Scientist: The target is a SnoaL-like domain-containing protein from Pseudomonadota: MQNIKQTVIDALQTLVSNPEHDENKIAVFFDPSYQQVVDGKQLDYSGFIQHIAALKSHTKHMSVSIKSIVAENDTVFTHHYVNVEKNQGERSEFEVFARFTLASGRIICCEELTRMISGAPNDRDLGSRS

The starting design is a 66-residue minibinder: GEIVLDEEGLADLTDEELAREARLLARAFVYIEAQRGREISPETIAEAFEQALRIYAEARERARRR

In silico complex, binder last:
């Protein structure tokens, strides 16, 4: 079995780089008990799925660039960037620091700090917008 | 869409680059704890950095042994 770092890498590819909203693939990596905390806002699994669907419906292209990824015990830490191109061509870039907690090979929690590096001011909450 | 992975670059980080990444990670999680209402002291910040640095250093060591 690949280490839990690979699970997080694959999860990020599924969430960000895959243009389709594929709930079956997301369920491979995320446990139904999943809780996400972004900028003080908490989402459960259902809210997380809805958030991803909304994000993908408004974007033409997204990519993730992992700057560093390390693990301790059942926790994976990432420093990564997400580039977003909206349907009308506007571009945004976000810097993300995330802590993923895994159990039984699936992600049960993610806590993250997201900072917009560039883009329109009204896109600052794109990572938590419904 | 394309994804860019930098995990192979972990073995190639200099001590300075490693410490810089560890400090950024530690600061991010101290900030997250502060937003949650947790008390933050200079000691708490120093401990977060030392833990992050240890995690990164051990990961770099493992990557170099492969």
């Amino acid at each position: 079995m690949q280490n839990i770092k690979q699970t997080v890498i694959d999860a990020l590819q599924t969430l960000v780089s895959n243009p389709e909203h594929d709930e079956n693939k997301i369920a491979v990596f995320f446990d139904p008990s999943y809780q996400q905390v972004v900028d003080g806002k908490q989402l459960d699994y259902s809210g997380f799925i809805q958030h991803i669907a909304a994000l993908k419906s408004h974007t033409k292209h997204m990519s993730v660039s992992i700057k560093s990824i390390v693990a301790e015990n059942d926790t994976v830490f990432t420093h990564h960037y997400v580039n977003v191109e909206k349907n009308q061509g506007e571009r945004s870039e976000f810097e993300v620091f995330a802590r993923f907690t895994l159990a039984s090979g699936r992600i049960i929690c993610c806590e993250e700090l997201t900072r917009m590096i560039s883009g329109a001011p009204n896109d600052r909450d794109l990572g938590s917008r419904s | 869409g394309e994804i860019v992975l930098d995990e192979e670059g972990l073995a190639d980080l200099t001590d300075e680059e490693l410490a810089r990444e560890a400090r950024l990670l530690a600061r991010a999680f101290v900030y997250i704890e502060a937003q949650r209402g947790r008390e933050i002291s200079p000691e708490t910040i120093a401990e977060a950095f030392e833990q992050a640095l240890r995690i990164y250093a051990e990961a770099r060591e493992r990557a170099r042994r492969r």

Where do they meet?

Colleague: Mostly on the target's strands. All structures and binding outcomes here are computed, and none is measured. The binder's N-terminal loop pairs with the backbone of target V64 and I66. Its helix 2 lies across target F77, F97 and L113 and reaches the charged R99 and E111, while helix 3 covers target S68, V70 and E72. Each mutant is built on the best design so far and compared with it. Call that the reference.

Scientist: Is it true that L5K+A28S binds more poorly than the starting reference?

Colleague: Yes, it is predicted to. Binder L5 rests against target I9 and I66, whereas lysine only grazes them, and binder I3 loses its packing too. Serine at 28 still meets target F97. Both mutations bring polarity to hydrophobic surfaces, a plausible cost, but their effects can't be separated.

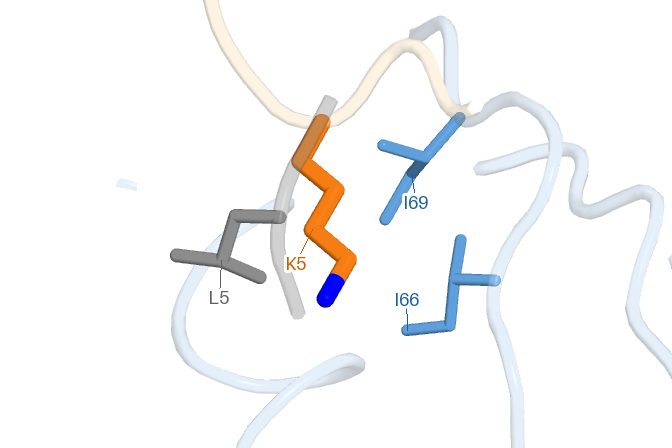
L5K near target I66 and I69, with the old binder laid onto the new pose, the old side chain gray, the new one orange and target residues blue. Throughout, dashed lines are the polar contacts of just the one model drawn; some don't hold up in repeat predictions, and the text doesn't count them.

Scientist: What does D6T do to the interaction?

Colleague: Nothing notable in the prediction, so the reference stays. Binder D6, in the N-terminal loop, brushes target I66 and K67, and threonine makes no lasting contact. Nearby, binder I3 loses its packing and L5 trades target I9 for K67. The aspartate side chain seems to contribute little.

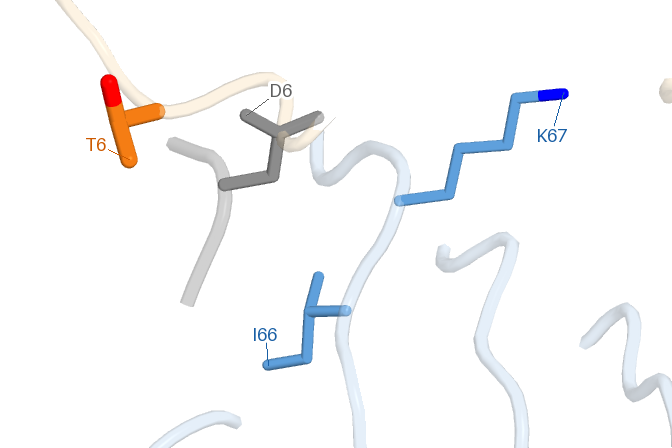
D6T beside target I66 and K67.

Scientist: Up, down or flat: binding after Y56S?

Colleague: Sharply down, as modelled. Binder Y56, on helix 3, hydrogen-bonds to target S68 and lies against S68 and V70. The mutant can't be placed reliably on the target, so its contacts are unknown. Serine keeps a hydroxyl, but probably lacks the reach and packing surface of the ring.

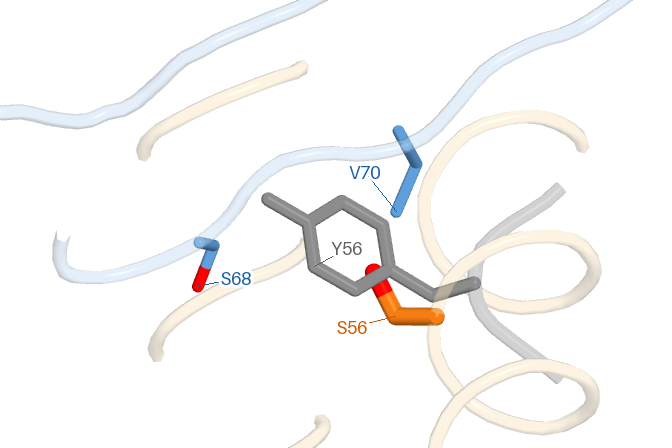
Y56S with target S68 and V70.

Scientist: Does L5V bind more poorly than the reference?

Colleague: No, it is predicted to bind more strongly, and it becomes the reference. Valine keeps leucine's contacts with target I9 and I66. Binder G1 and I3 gain backbone hydrogen bonds to target Q13, though I3 stops packing against it. Farther off, binder E21 loses its hydrogen bond to target S68, and binder R36 is no longer close to the like-charged target R99. A shorter, beta-branched residue may suit this strand-like stretch of loop.

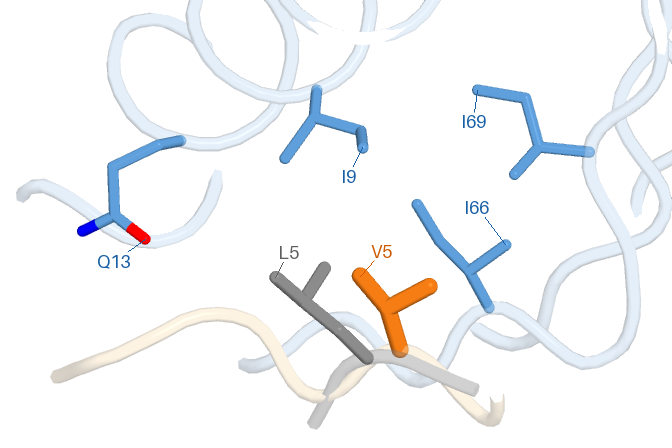
L5V among target I9, Q13, I66 and I69.

Scientist: Say what F29E+Q51V does to the interaction.

Colleague: It greatly loosens the modelled interaction. Binder F29, on helix 2, sits against target F77, A98 and R99. Glutamate forms a salt bridge with R99 but loses A98 and puts a charge against F77. On helix 3, valine gives up binder Q51's hydrogen bond to target E72. Either mutation could be responsible, and the new salt bridge evidently doesn't compensate.

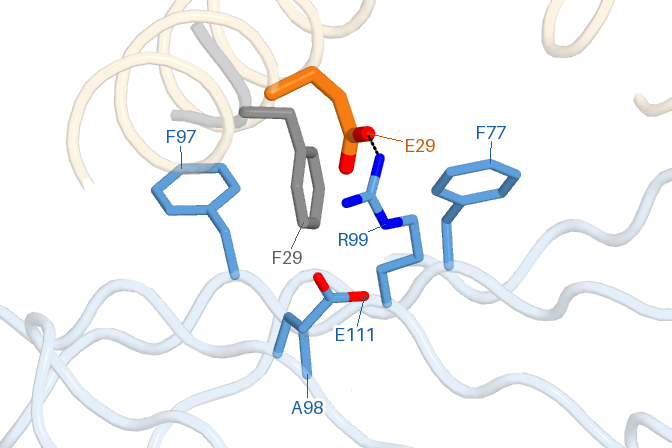
F29E with target F77, F97, A98, R99 and E111.

Scientist: Is binding up, down or flat after E21S?

Colleague: Far down in the prediction. Binder E21, on helix 2, leans on target K67, forms a salt bridge with it and hydrogen-bonds to target H79. With serine, no trustworthy bound arrangement emerges. A short, neutral side chain presumably can't span those partners or complement the lysine's charge.

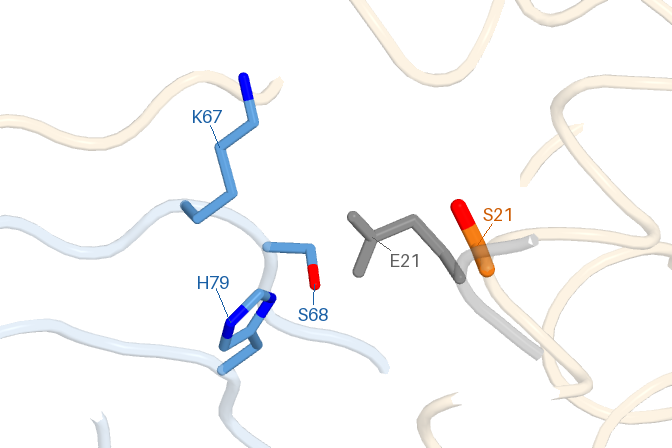
E21S near target K67, S68 and H79.

Scientist: Would you say R62W binds more poorly than the reference?

Colleague: Yes, computed binding is weaker. Neither arginine nor tryptophan holds a steady target contact from this spot on helix 3. Elsewhere, binder I3 gains packing with target Q13 and binder A28 loses it with target L113. These distant shifts don't readily explain the result.

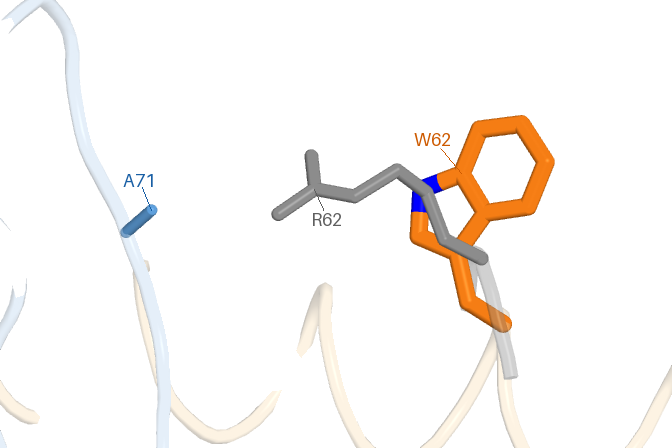
R62W with target A71.

Scientist: How does D6W affect the interaction?

Colleague: It is predicted to loosen it. In this reference, binder D6 makes a backbone hydrogen bond with target I66. Tryptophan keeps that and adds packing against target I66 and K67, so the contacts don't account for the decline. Touching more of the target is no guarantee of a better design.

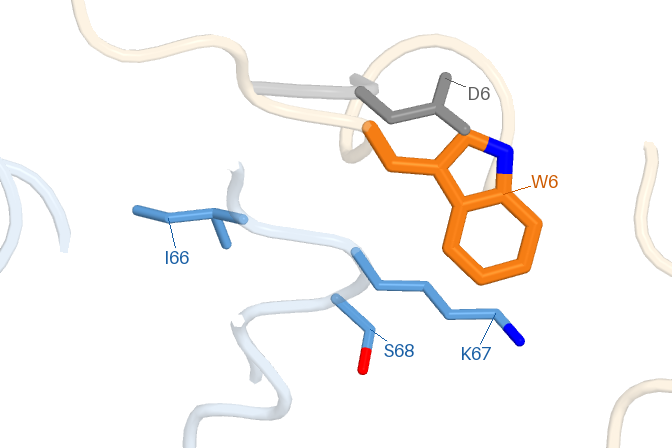
D6W beside target I66, K67 and S68.

Scientist: And I3F: up, down or flat?

Colleague: Predicted binding goes down. Binder I3 nestles among target I9, L12, V64 and I66, with its backbone bonded to target Q13. Phenylalanine retains only I66, and binder G1 also loses its bond to Q13. The rigid ring probably fits this hydrophobic patch poorly and displaces the tip of the loop.

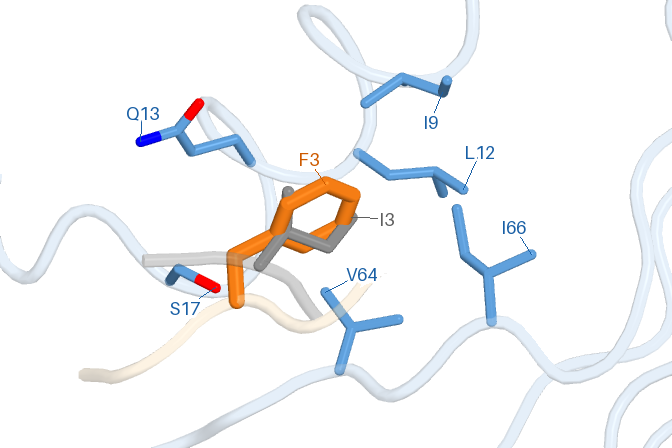
I3F among target I9, L12, Q13, S17, V64 and I66.

Scientist: Is L24R+I32K a poorer binder than the reference?

Colleague: Yes, far poorer by prediction, with no dependable placement on the target. Both positions are on helix 2, where binder L24 covers target F97 and binder I32 lies against target E111, E112 and L113. Lysine might look suited to those glutamates, but nearby acids needn't mean a site wants a positive charge. Lost nonpolar packing is a likely cause, though neither mutation is isolated.

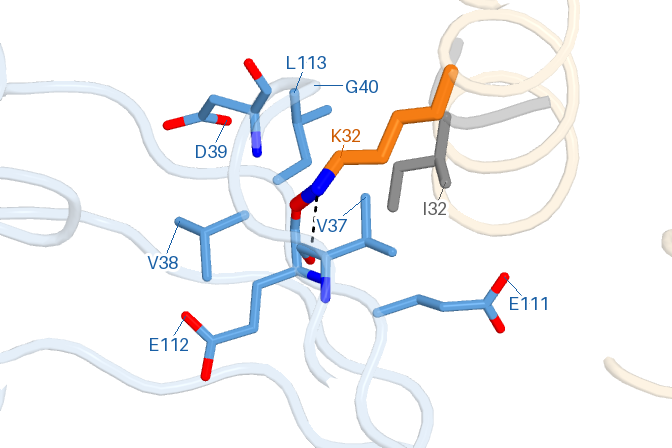
I32K with target V37, D39, E111, E112 and L113 among the residues drawn.

Scientist: Tell me what Q35L does to the interaction.

Colleague: It loosens it greatly in the model. Binder Q35, on helix 2, rests against target D39, and so does leucine, so the contacts leave the size of the loss unexplained. Possibly a polar amide suits that acidic loop residue better than a hydrocarbon does.

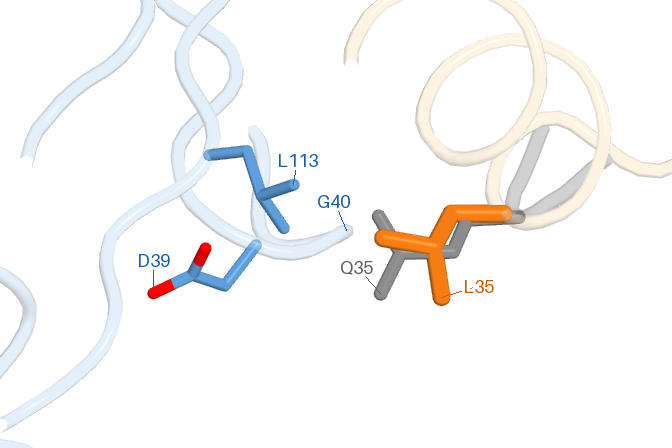
Q35L near target D39, G40 and L113.

Scientist: Up, down or flat for E33D+I55L?

Colleague: Computed binding is up, and both mutations enter the reference. On helix 2, aspartate keeps the salt bridge to target R99 and remains near the like-charged E111. On helix 3, leucine keeps the packing against target V70, E72 and F77. The gains are elsewhere: binder F29 reaches target F97, binder R36 packs against target E111, and binder R38 forms a salt bridge with it. Binder A28 loses target L113, and binder A59 loses target V70. The helices may settle better, but neither mutation alone can take the credit.

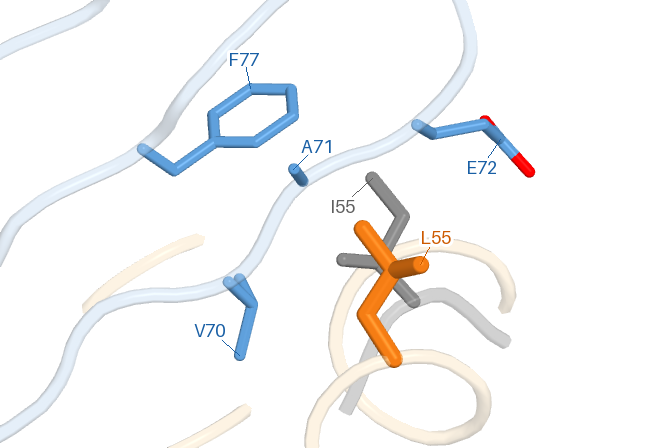
I55L with target V70, A71, E72 and F77.

Scientist: Is it true that R38N+Y56S binds more poorly than this reference?

Colleague: Yes, much more poorly, as predicted. Asparagine at binder loop position 38 leaves the target, losing the salt bridge to E111 along with the unfavorable closeness to R99. Serine at 56 loses target S68 and only skims V70, although binder E21 picks up a hydrogen bond to S68. Since Y56S alone is very damaging in the starting design, it may explain much of this. R38N's share is unknown.

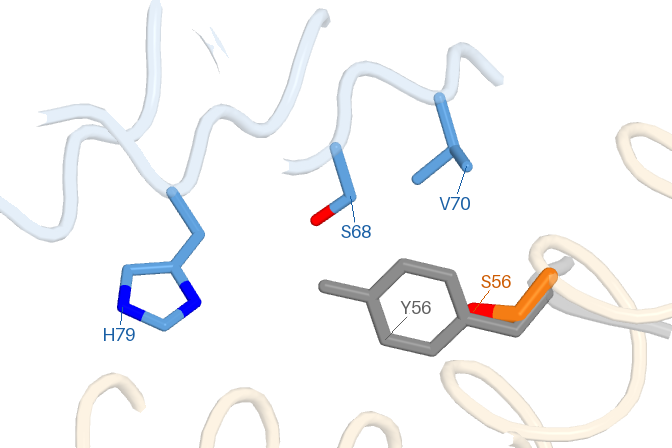
Y56S near target S68, V70 and H79.

Scientist: What does F29M do to the interaction?

Colleague: It tightens the predicted interaction and is carried forward. Methionine keeps phenylalanine's contacts with target F77, F97 and R99 while giving up A98, and binder D33 no longer sits close to target E111. A flexible hydrophobic chain may fit these aromatics more comfortably than another ring, and reduced repulsion could help.

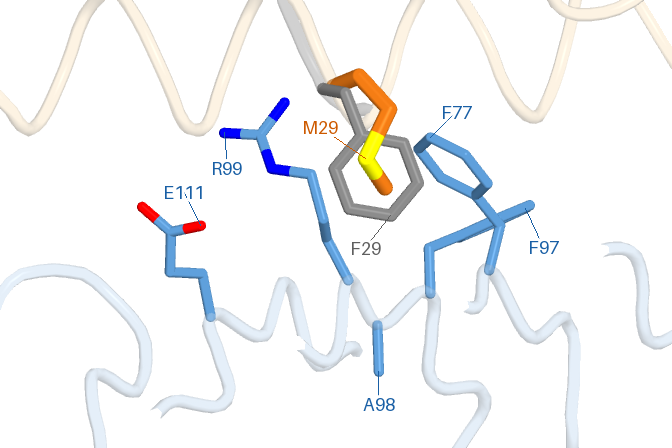
F29M among target F77, F97, A98, R99 and E111.

Scientist: Does binding go up, go down or stay flat with L55K?

Colleague: Down, by prediction. Binder L55 lies against target V70, A71, E72 and F77. Lysine keeps all but A71 and forms a salt bridge with E72, while binder Q51 loses its hydrogen bond to that glutamate. The apparent trade is one polar interaction for another, with the added cost of a charge beside hydrophobic residues.

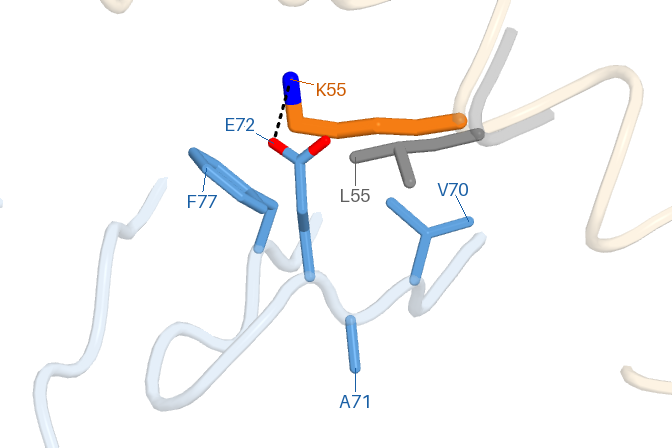
L55K beside target V70, A71, E72 and F77.

Scientist: In your view, does A46R bind more poorly than the reference?

Colleague: No, expected binding is comparable, and the reference is unchanged. Neither alanine nor arginine at this helix 3 position keeps in contact with the target, which probably explains why the extra size and charge are tolerated.

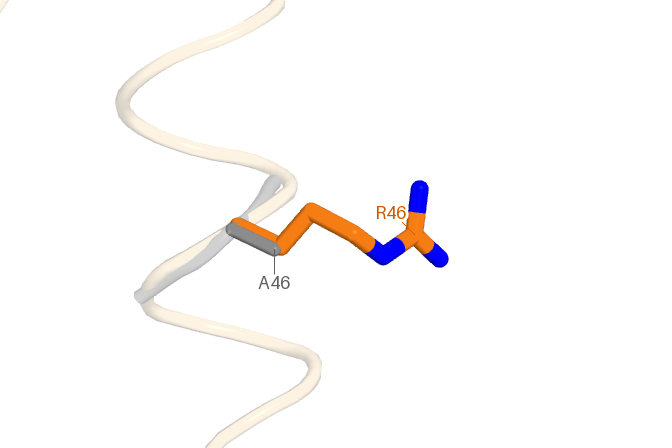
A46R, with no target residue close enough to be drawn.

Scientist: Say what I32Y does to the interaction.

Colleague: It loosens it in the prediction. Binder I32 fits against target E111, E112 and L113. Tyrosine leaves L113, reaches target A98 and R99, and hydrogen-bonds to the backbone of F97 and A98. Meanwhile binder M29 loses target F97 and R99, and binder Q35 swaps its packing against target D39 for hydrogen bonds to the backbone of D39 and G40. Binder R66 also comes near the like-charged target K5. The ring seems to crowd out methionine, costing more than the new bonds return.

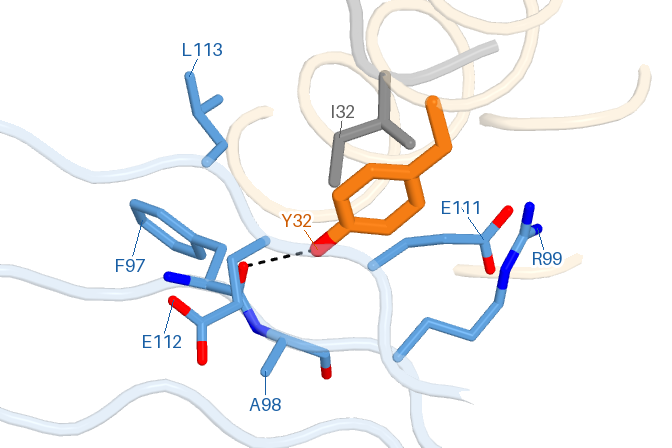
I32Y with target F97, A98, R99, E111, E112 and L113.

Scientist: Which design is best overall?

Colleague: L5V+F29M+E33D+I55L, which is predicted to bind far better than the start and has a confidently modelled interface: GEIVVDEEGLADLTDEELAREARLLARAMVYIDAQRGREISPETIAEAFEQALRLYAEARERARRR

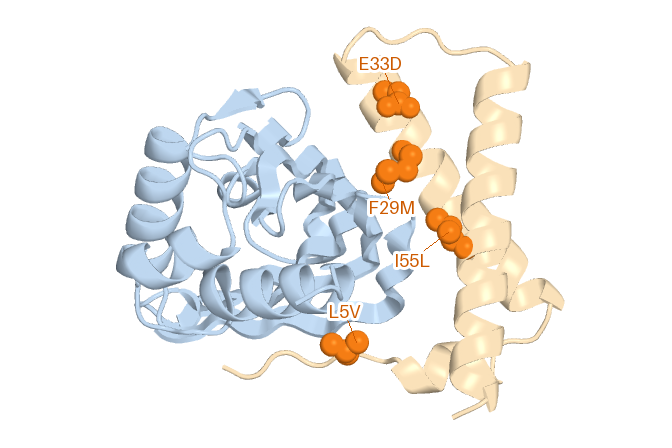
The whole final complex, with the target pale blue, the binder pale orange and side chains that differ from the start as orange spheres.

Scientist: So what does this target want from a binder?

Colleague: The predictions favor an N-terminal loop paired with the backbone of target V64 and I66, carrying isoleucine at 3 and valine at 5 against target I9 and I66. Across target V70, F77, F97 and L113, they favor a hydrophobic binder face that includes L24, M29, I32 and L55, though L55 improves the design only as tested alongside D33.

Around that face they favor well-matched polar partners: binder E21 for target K67 and H79, binder Y56 for target S68 and V70, and binder Q35 beside target D39. Each suffers badly from the single replacement tried. The best design also pairs binder D33 with target R99, binder R36 and R38 with target E111, and binder Q51 and R54 with target E72.

They disfavor shortening binder 21 or 56 to serine, putting charges on the hydrophobic contacts, and placing bulky aromatics at binder 3, 6, 32 or 62. An added salt bridge or hydrogen bond is not expected to help when it disturbs packing that already fits.